An exposed strand edge, a greasy helical face and a stretch of polar backbone ask for different kinds of chemistry, and this site on the HotDog ACOT-type domain of mouse mitochondrial acyl-coenzyme A thioesterase 9 presented all three. An 85-residue minibinder had to cover the hydrophobic surface while finding partners for any polar groups it buried. All structures and binding effects here were computed, not measured in a laboratory.

Target sequence: SYIEVLLPLGTDPELRDKYVTVQNTVRFGRILEDLDSLGVLVCYMHNHNHSTKMSPLSIVTVLVDKIDMCKHSLSPEQDIKFTGHVSWVGNTSMEVKMKMFQLHNDEKYWPVLDATFVMVARDSE

Starting binder: MEAIRFTFRGRLFILFMSAKAAEELIELMKKDLELLKEANKKREKKGDDDEATKQIIRSNRILIQLMEAIIEGYEKLLEEEEEEQ

Structure prediction before any mutation:
Amino acid sequence: SYIEVLLPLGTDPELRDKYVTVQNTVRFGRILEDLDSLGVLVCYMHNHNHSTKMSPLSIVTVLVDKIDMCKHSLSPEQDIKFTGHVSWVGNTSMEVKMKMFQLHNDEKYWPVLDATFVMVARDSE
Amino acid sequence: MEAIRFTFRGRLFILFMSAKAAEELIELMKKDLELLKEANKKREKKGDDDEATKQIIRSNRILIQLMEAIIEGYEKLLEEEEEEQ
């Protein structure tokens, strides 16, 4: 399976108001919230693929290990795309690698950020 | 190959998988959804208010909402396929 998250900052002014400051900069805290939600979903999908009768697991973020900016700044008026996948699995933890892209010249998504989150799965009981 | 489109907190998510995989996932999600809701109710009823418990409850609520949105998106996909027939 494969997951994309689209933030149409280029065409949705109400969404832009949630993500962009009056100084015309992107609120990184909102981006972190999106990455956390994506990480939870990615981990759930991974656990599904490895279990035929999976008990629900509580999945929590315990560490933002690394955030790499591939470019100096985020464009406040260009669409954002996120993707993610599990990159490593331990006994109770998973490493999720996520990529963020922005639309460039209305043609092509360019990488702007790489993130690595560490998620912990706990027993539902 | 199917594309389940769903909106969560104003963001568009797109989940790509085969039609068979989608059917199996949705069936499993409906079961998992009920178990997650019950587990969260038990944690809330127990009343532990430490930060680890609060974080688990919050994360489960996020996953529950995501699963509900995915199920709804799948149902819309099926409606679109019926209209094309």

At the start, the binder's second strand paired with the target's Y2, E4 and L6. Its two helices lay across the target helix bearing Y44 and H48 and the neighboring segment from P56 to T61.

## Design 1: L35R and E81M

With L35R and E81M on the binder, predicted binding rose relative to the start. In the first helix, L35 had rested against target P56, whereas arginine lay along target L57 and hydrogen-bonded to the backbone of S55. A long side chain with a donor tip plausibly suited this mix of carbon and exposed backbone. Position 81, in the second helix, had no lasting target contact either way, though its contribution was not separated. Both mutations were carried forward as the running best.

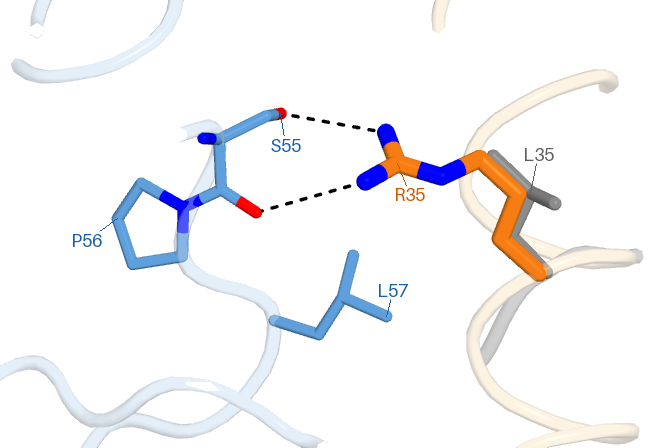
L35R beside target S55, P56 and L57, with the old side chain gray, the new one orange and target residues blue. These views use one predicted model apiece and draw its polar contacts as dashes; the text goes by what most predictions agree on, which may be fewer bonds.

## Design 2: M29L and R35E

Taken together, M29L and R35E appeared in the model to disfavor binding strongly, and were dropped. Leucine at 29 still met target Y44, but glutamate at 35 only grazed target L57 and lost the bond to S55. A carboxylate cannot donate to a backbone carbonyl, making R35E the likelier, though unproven, cause.

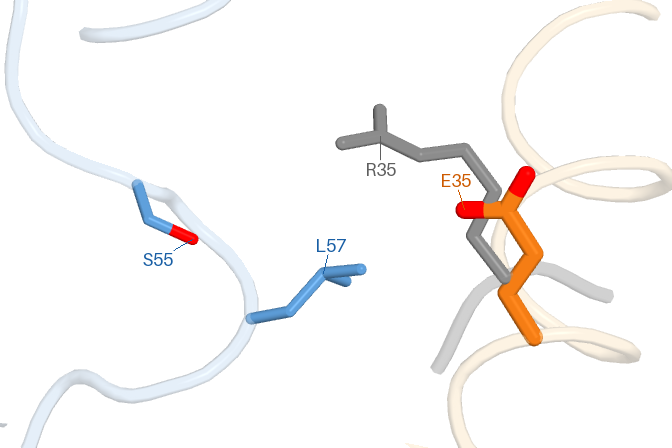
R35E with target S55 and L57.

## Design 3: F6W

F6W probably left the binder holding the target far less tightly, according to the prediction, and was discarded. F6, in the first strand, had only brushed target L41, and tryptophan made no lasting contact. Binder F8 also lost target S37, and F16 lost target E4, suggesting that the larger ring disturbed the binder's own sheet.

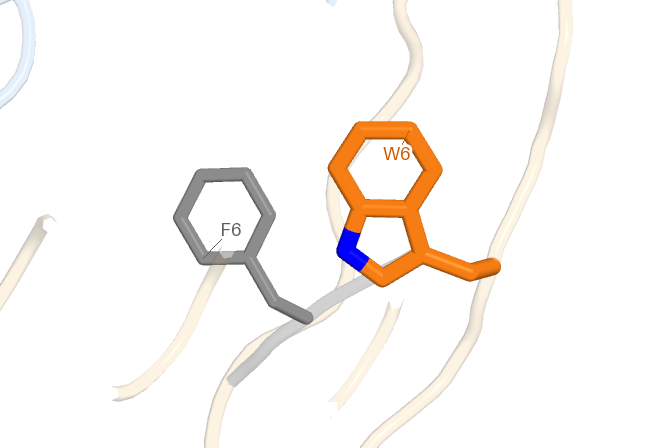
F6W, with the old binder laid onto the new pose and no target residue near enough to draw.

## Design 4: L28Q and E51P

With L28Q and E51P, predicted binding went up, and the pair joined the running best. Glutamine in the first helix leaned on target H48 as leucine had, while position 51 in the second helix stayed off the target. A polar neighbor may have suited the histidine, or proline may have steadied its end of the helix. The contacts did not settle it.

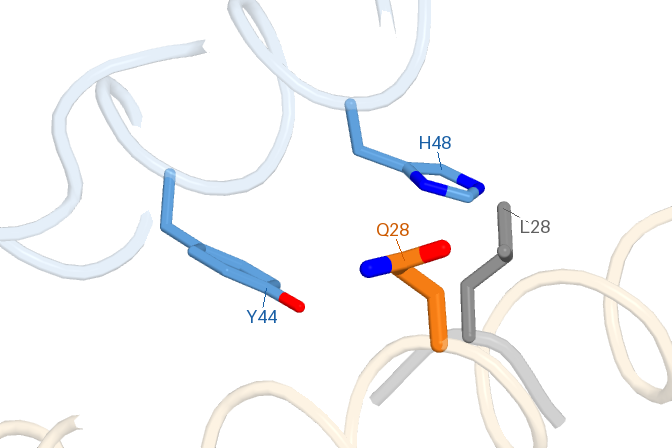
L28Q near target Y44 and H48.

## Design 5: R11E and L12V

Together, R11E and L12V appeared neutral for predicted binding and were not adopted. In the second strand, R11 had formed a salt bridge with target D34 and a hydrogen bond with Y19. Glutamate paired with target R30 instead. V12 lost the backbone bond to target L6, and binder I14 and F16 lost their strand pairing too. A rearranged interface, including a new bond from binder G10 to target K18, apparently compensated.

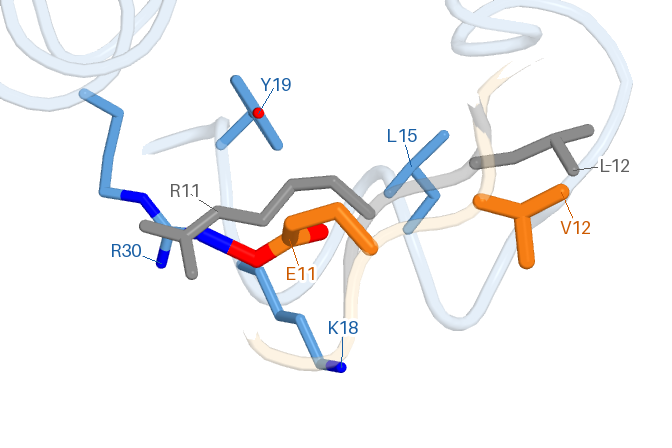
R11E and L12V near target L15, K18, Y19 and R30, with the old binder laid onto the new pose.

## Design 6: L15F and A39Y

L15F and A39Y probably loosened the binder's predicted hold, and neither was kept. In the second strand, phenylalanine retained leucine's contact with target I3 and also reached L41 and M45. In the first helix, tyrosine gave up alanine's contact with target S124, and binder R43 lost its bond there. Either bulky ring could have shifted the fit.

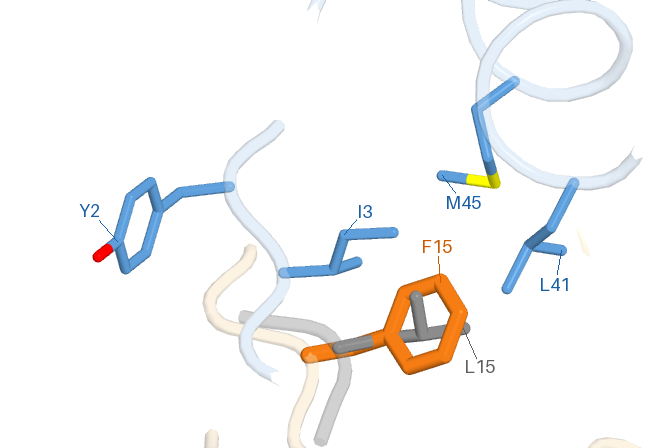
L15F among target Y2, I3, L41 and M45.

## Design 7: L36N and M67W

With L36N and M67W, predicted binding fell sharply, leaving the running best unchanged. N36 in the first helix still touched target L57, and W67 in the second still touched Y44. However, binder D32 lost target L57, and A39 and R43 lost target S124. Tryptophan may have wedged the helices away, though asparagine's part was not isolated.

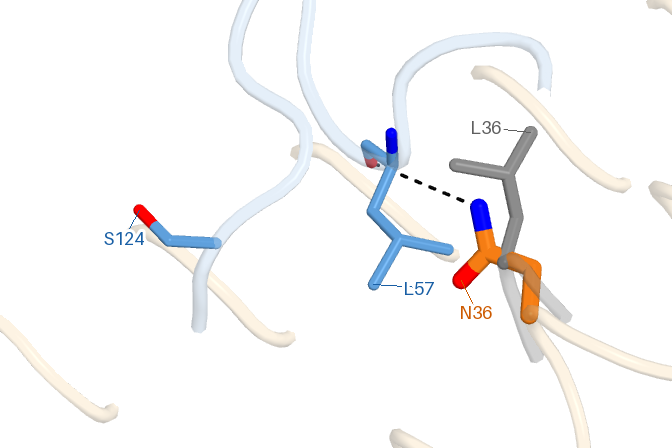
L36N with target L57 and S124.

## Design 8: L25V

Taken on its own, L25V appeared neutral for computed binding and was not retained. Valine in the first helix met target M45 and H48 just as leucine had, so a smaller hydrophobic group seemed sufficient.

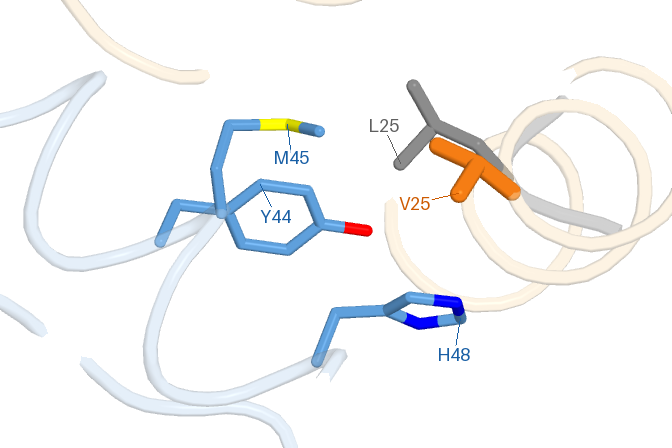
L25V near target Y44, M45 and H48.

## Design 9: D32R and A39D

D32R and A39D probably left the binder attached less tightly in the model, and were set aside. D32, in the first helix, had hydrogen-bonded to target Y44 and nestled against it and L57. Arginine traded all this for a bond to the target's S55 backbone, while D39 gained a bond to target S124. The new bonds may not have repaid the loss of a carboxylate well suited to the tyrosine hydroxyl.

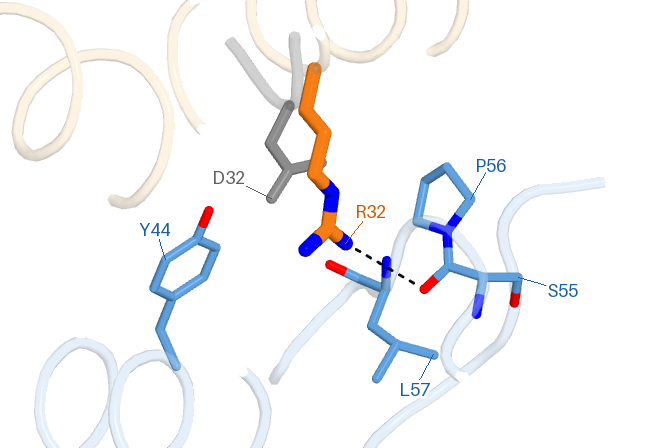
D32R among target Y44, S55, P56 and L57.

## Design 10: A39I and S59A

With A39I and S59A, predicted binding stayed flat, and the running best stood. Isoleucine kept alanine's contact with target S124. In the second helix, removing the S59 hydroxyl exchanged a bond to the target's I59 backbone for nonpolar contact with V60, so that bond seemed replaceable.

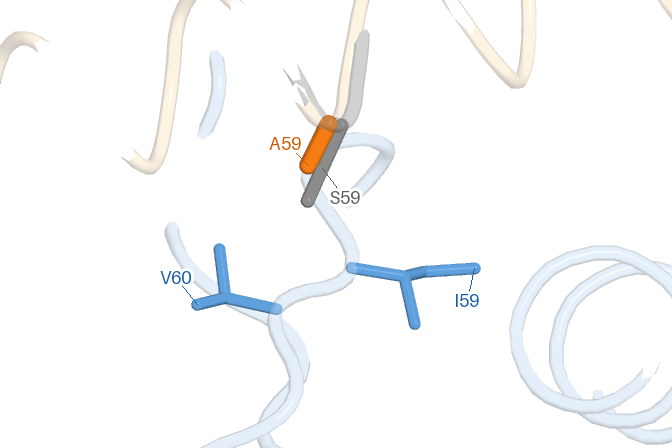
S59A beside target I59 and V60.

## Design 11: R9L and L36S

As a pair, R9L and L36S appeared to leave computed binding about level, and were not taken up. Loop residue 9 went from skimming target S37 to no lasting contact, and serine at 36 scarcely reached leucine's partner, target L57. Binder A39 and R43 again lost target S124, so that loss alone was unlikely to explain design 7.

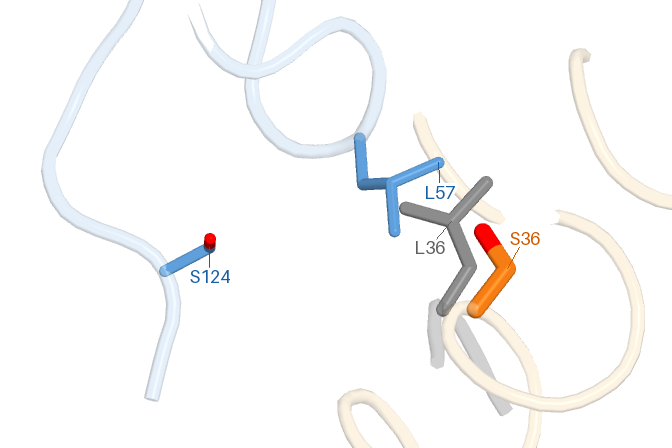
L36S with target L57 and S124.

## Design 12: M67T

M67T probably left the modelled grip about as tight, and was not kept. The shorter threonine lost methionine's contact with target Y44, while binder I62 picked up target V40. Position 67 seemed dispensable as a contact, consistent with crowding by tryptophan in design 7.

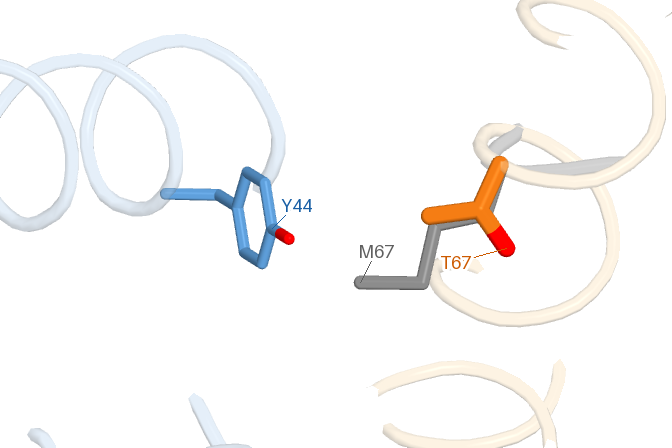
M67T near target Y44.

## Design 13: L15F and R58W

With L15F and R58W, predicted binding went down, and both were dropped. F15 added target M45 to its contact with I3, while position 58 in the second helix lost a faint contact with target D36. Both designs containing F15 had now declined, hinting that the ring fitted poorly, although it was never tested alone.

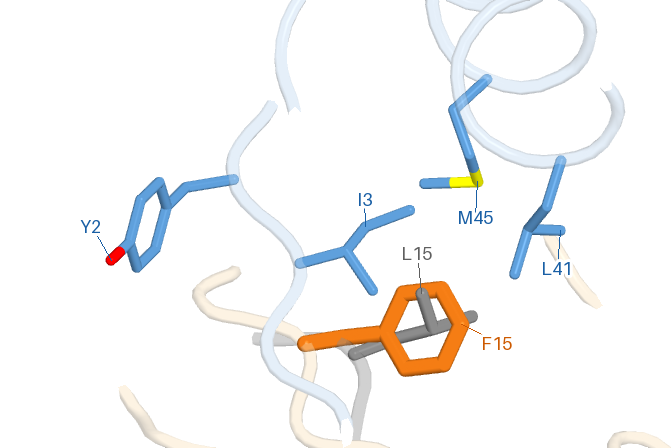
L15F with target Y2, I3, L41 and M45.

## Design 14: Q28S and D32I

Taken together, Q28S and D32I appeared to disfavor predicted binding heavily, and were discarded. Serine hardly reached target H48, and isoleucine, unable to hydrogen-bond, only grazed target Y44. Binder R35, Q55 and L63 lost contacts as well. This echoed design 9 in pointing to D32, but shortening residue 28 may have shared the cost.

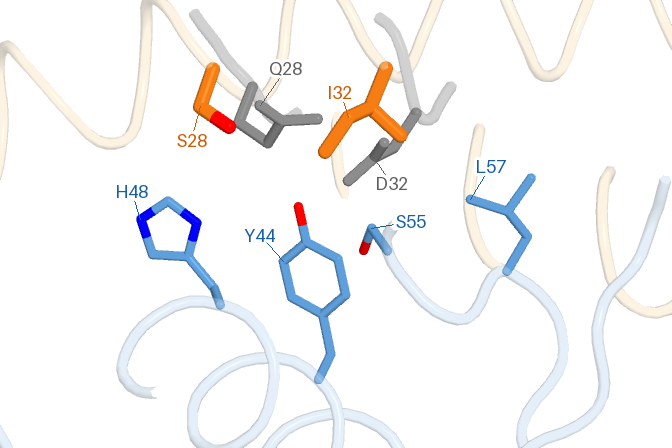
Q28S and D32I near target Y44, H48, S55 and L57.

## Design 15: Q28K

Q28K probably tightened the binder's hold, as computed, and became part of the running best. Lysine lay against target H48 as glutamine had, with no new contact to explain the gain. Its long carbon stem may have covered the ring while its charged tip stayed in water.

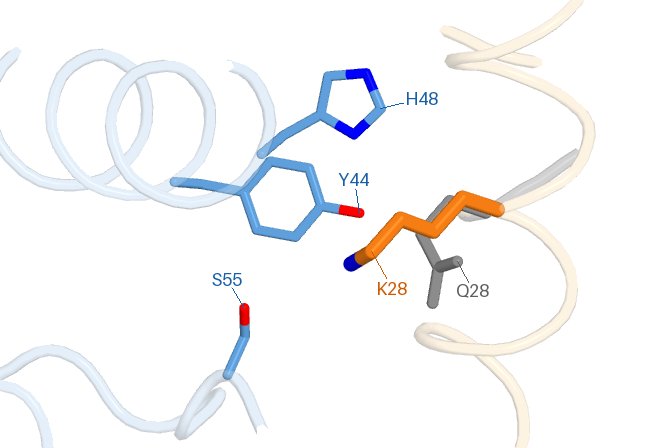
Q28K near target Y44, H48 and S55.

## Design 16: F16M

With F16M, predicted binding dropped, so phenylalanine stayed. Methionine preserved the second strand's backbone bond and side-chain contact with target Y2, but lost target E4. A broad, rigid ring probably spanned those neighbors better than a flexible chain.

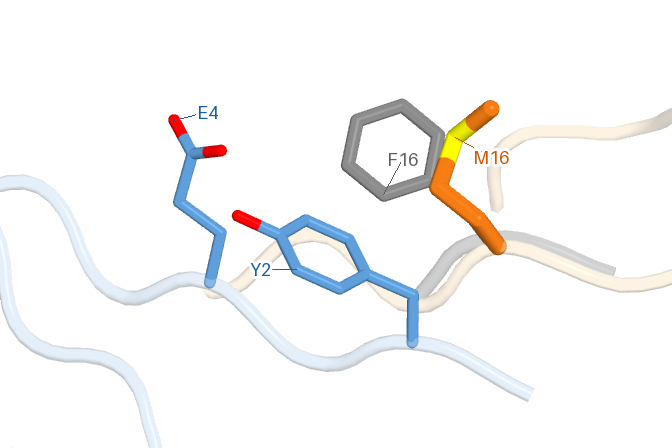
F16M beside target Y2 and E4.

## Design 17: L12K

Taken on its own, L12K appeared to disfavor computed binding and was not adopted. Lysine formed a salt bridge with target D12 but abandoned leucine's backbone bond and side-chain contact with target L6. Binder I14 also came unpaired from target E4. An exposed ion pair apparently fell short of replacing those interactions.

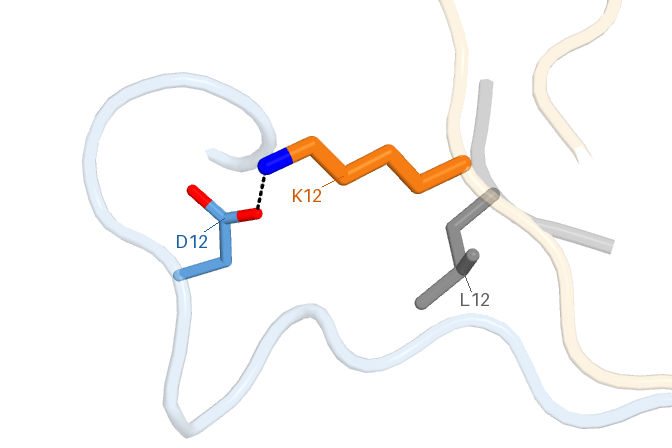
L12K with target D12, the old binder laid onto the new pose.

## Design 18: L12V and F16Y

L12V and F16Y probably left the predicted hold weaker, and neither was kept. Tyrosine reproduced phenylalanine's contacts with target Y2 and E4. Valine kept the backbone bond to target L6 but lost the side-chain contact. That loss or the added hydroxyl could have been responsible, and valine had been tolerated in the rearranged design 5.

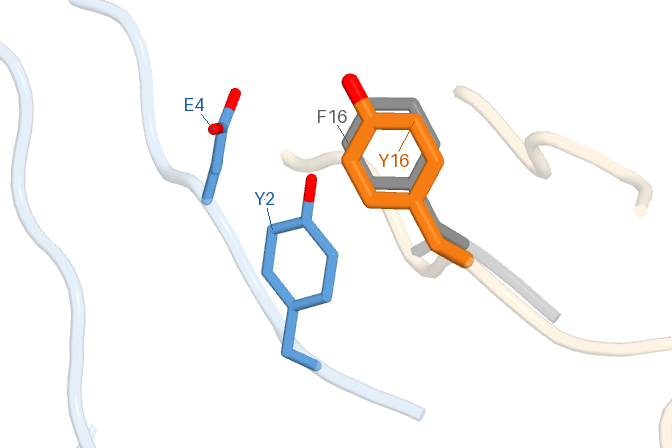
F16Y beside target Y2 and E4.

## What the target wanted

The best design overall was design 15, carrying L28K, L35R, E51P and E81M. Its predicted binding was far better than the start's, and its interface was modelled with confidence.

Final binder: MEAIRFTFRGRLFILFMSAKAAEELIEKMKKDLERLKEANKKREKKGDDDPATKQIIRSNRILIQLMEAIIEGYEKLLEEMEEEQ

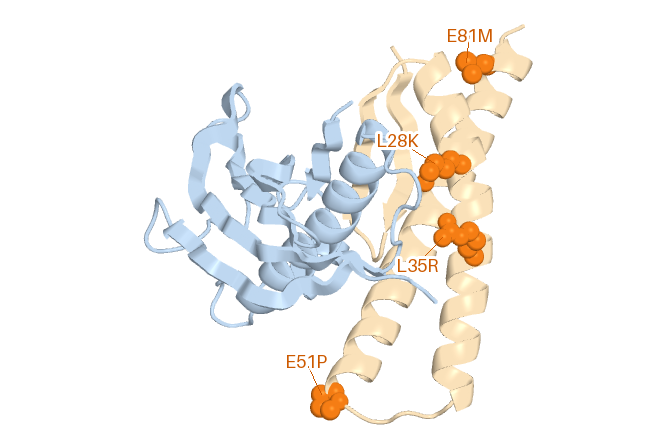
The final complex, with the target pale blue, the binder pale orange and side chains that differ from the start as orange spheres.

The predictions favored a binder strand paired with target Y2, E4 and L6, carrying leucine at 12 and 15 and phenylalanine at 16. Binder R11 complemented target D34, although a rearranged interface with glutamate there did about as well.

On the helices, they favored aspartate at binder position 32 for target Y44, arginine at 35 along target L57, lysine at 28 against target H48, and a modest hydrophobic residue at 25 by target M45. Binder L63 covered target V40 and Y44, and Q55 and N60 bonded to target T61 and S58, but these were never varied. Smaller side chains were tolerated at binder positions 36, 59 and 67.

The predictions argued against tryptophan at binder position 6, lysine at 12 and methionine at 16. Less certainly, because the mutations came in pairs, they also disfavored replacing D32, putting an acid at 35, and adding large rings at 15, 39 or 67.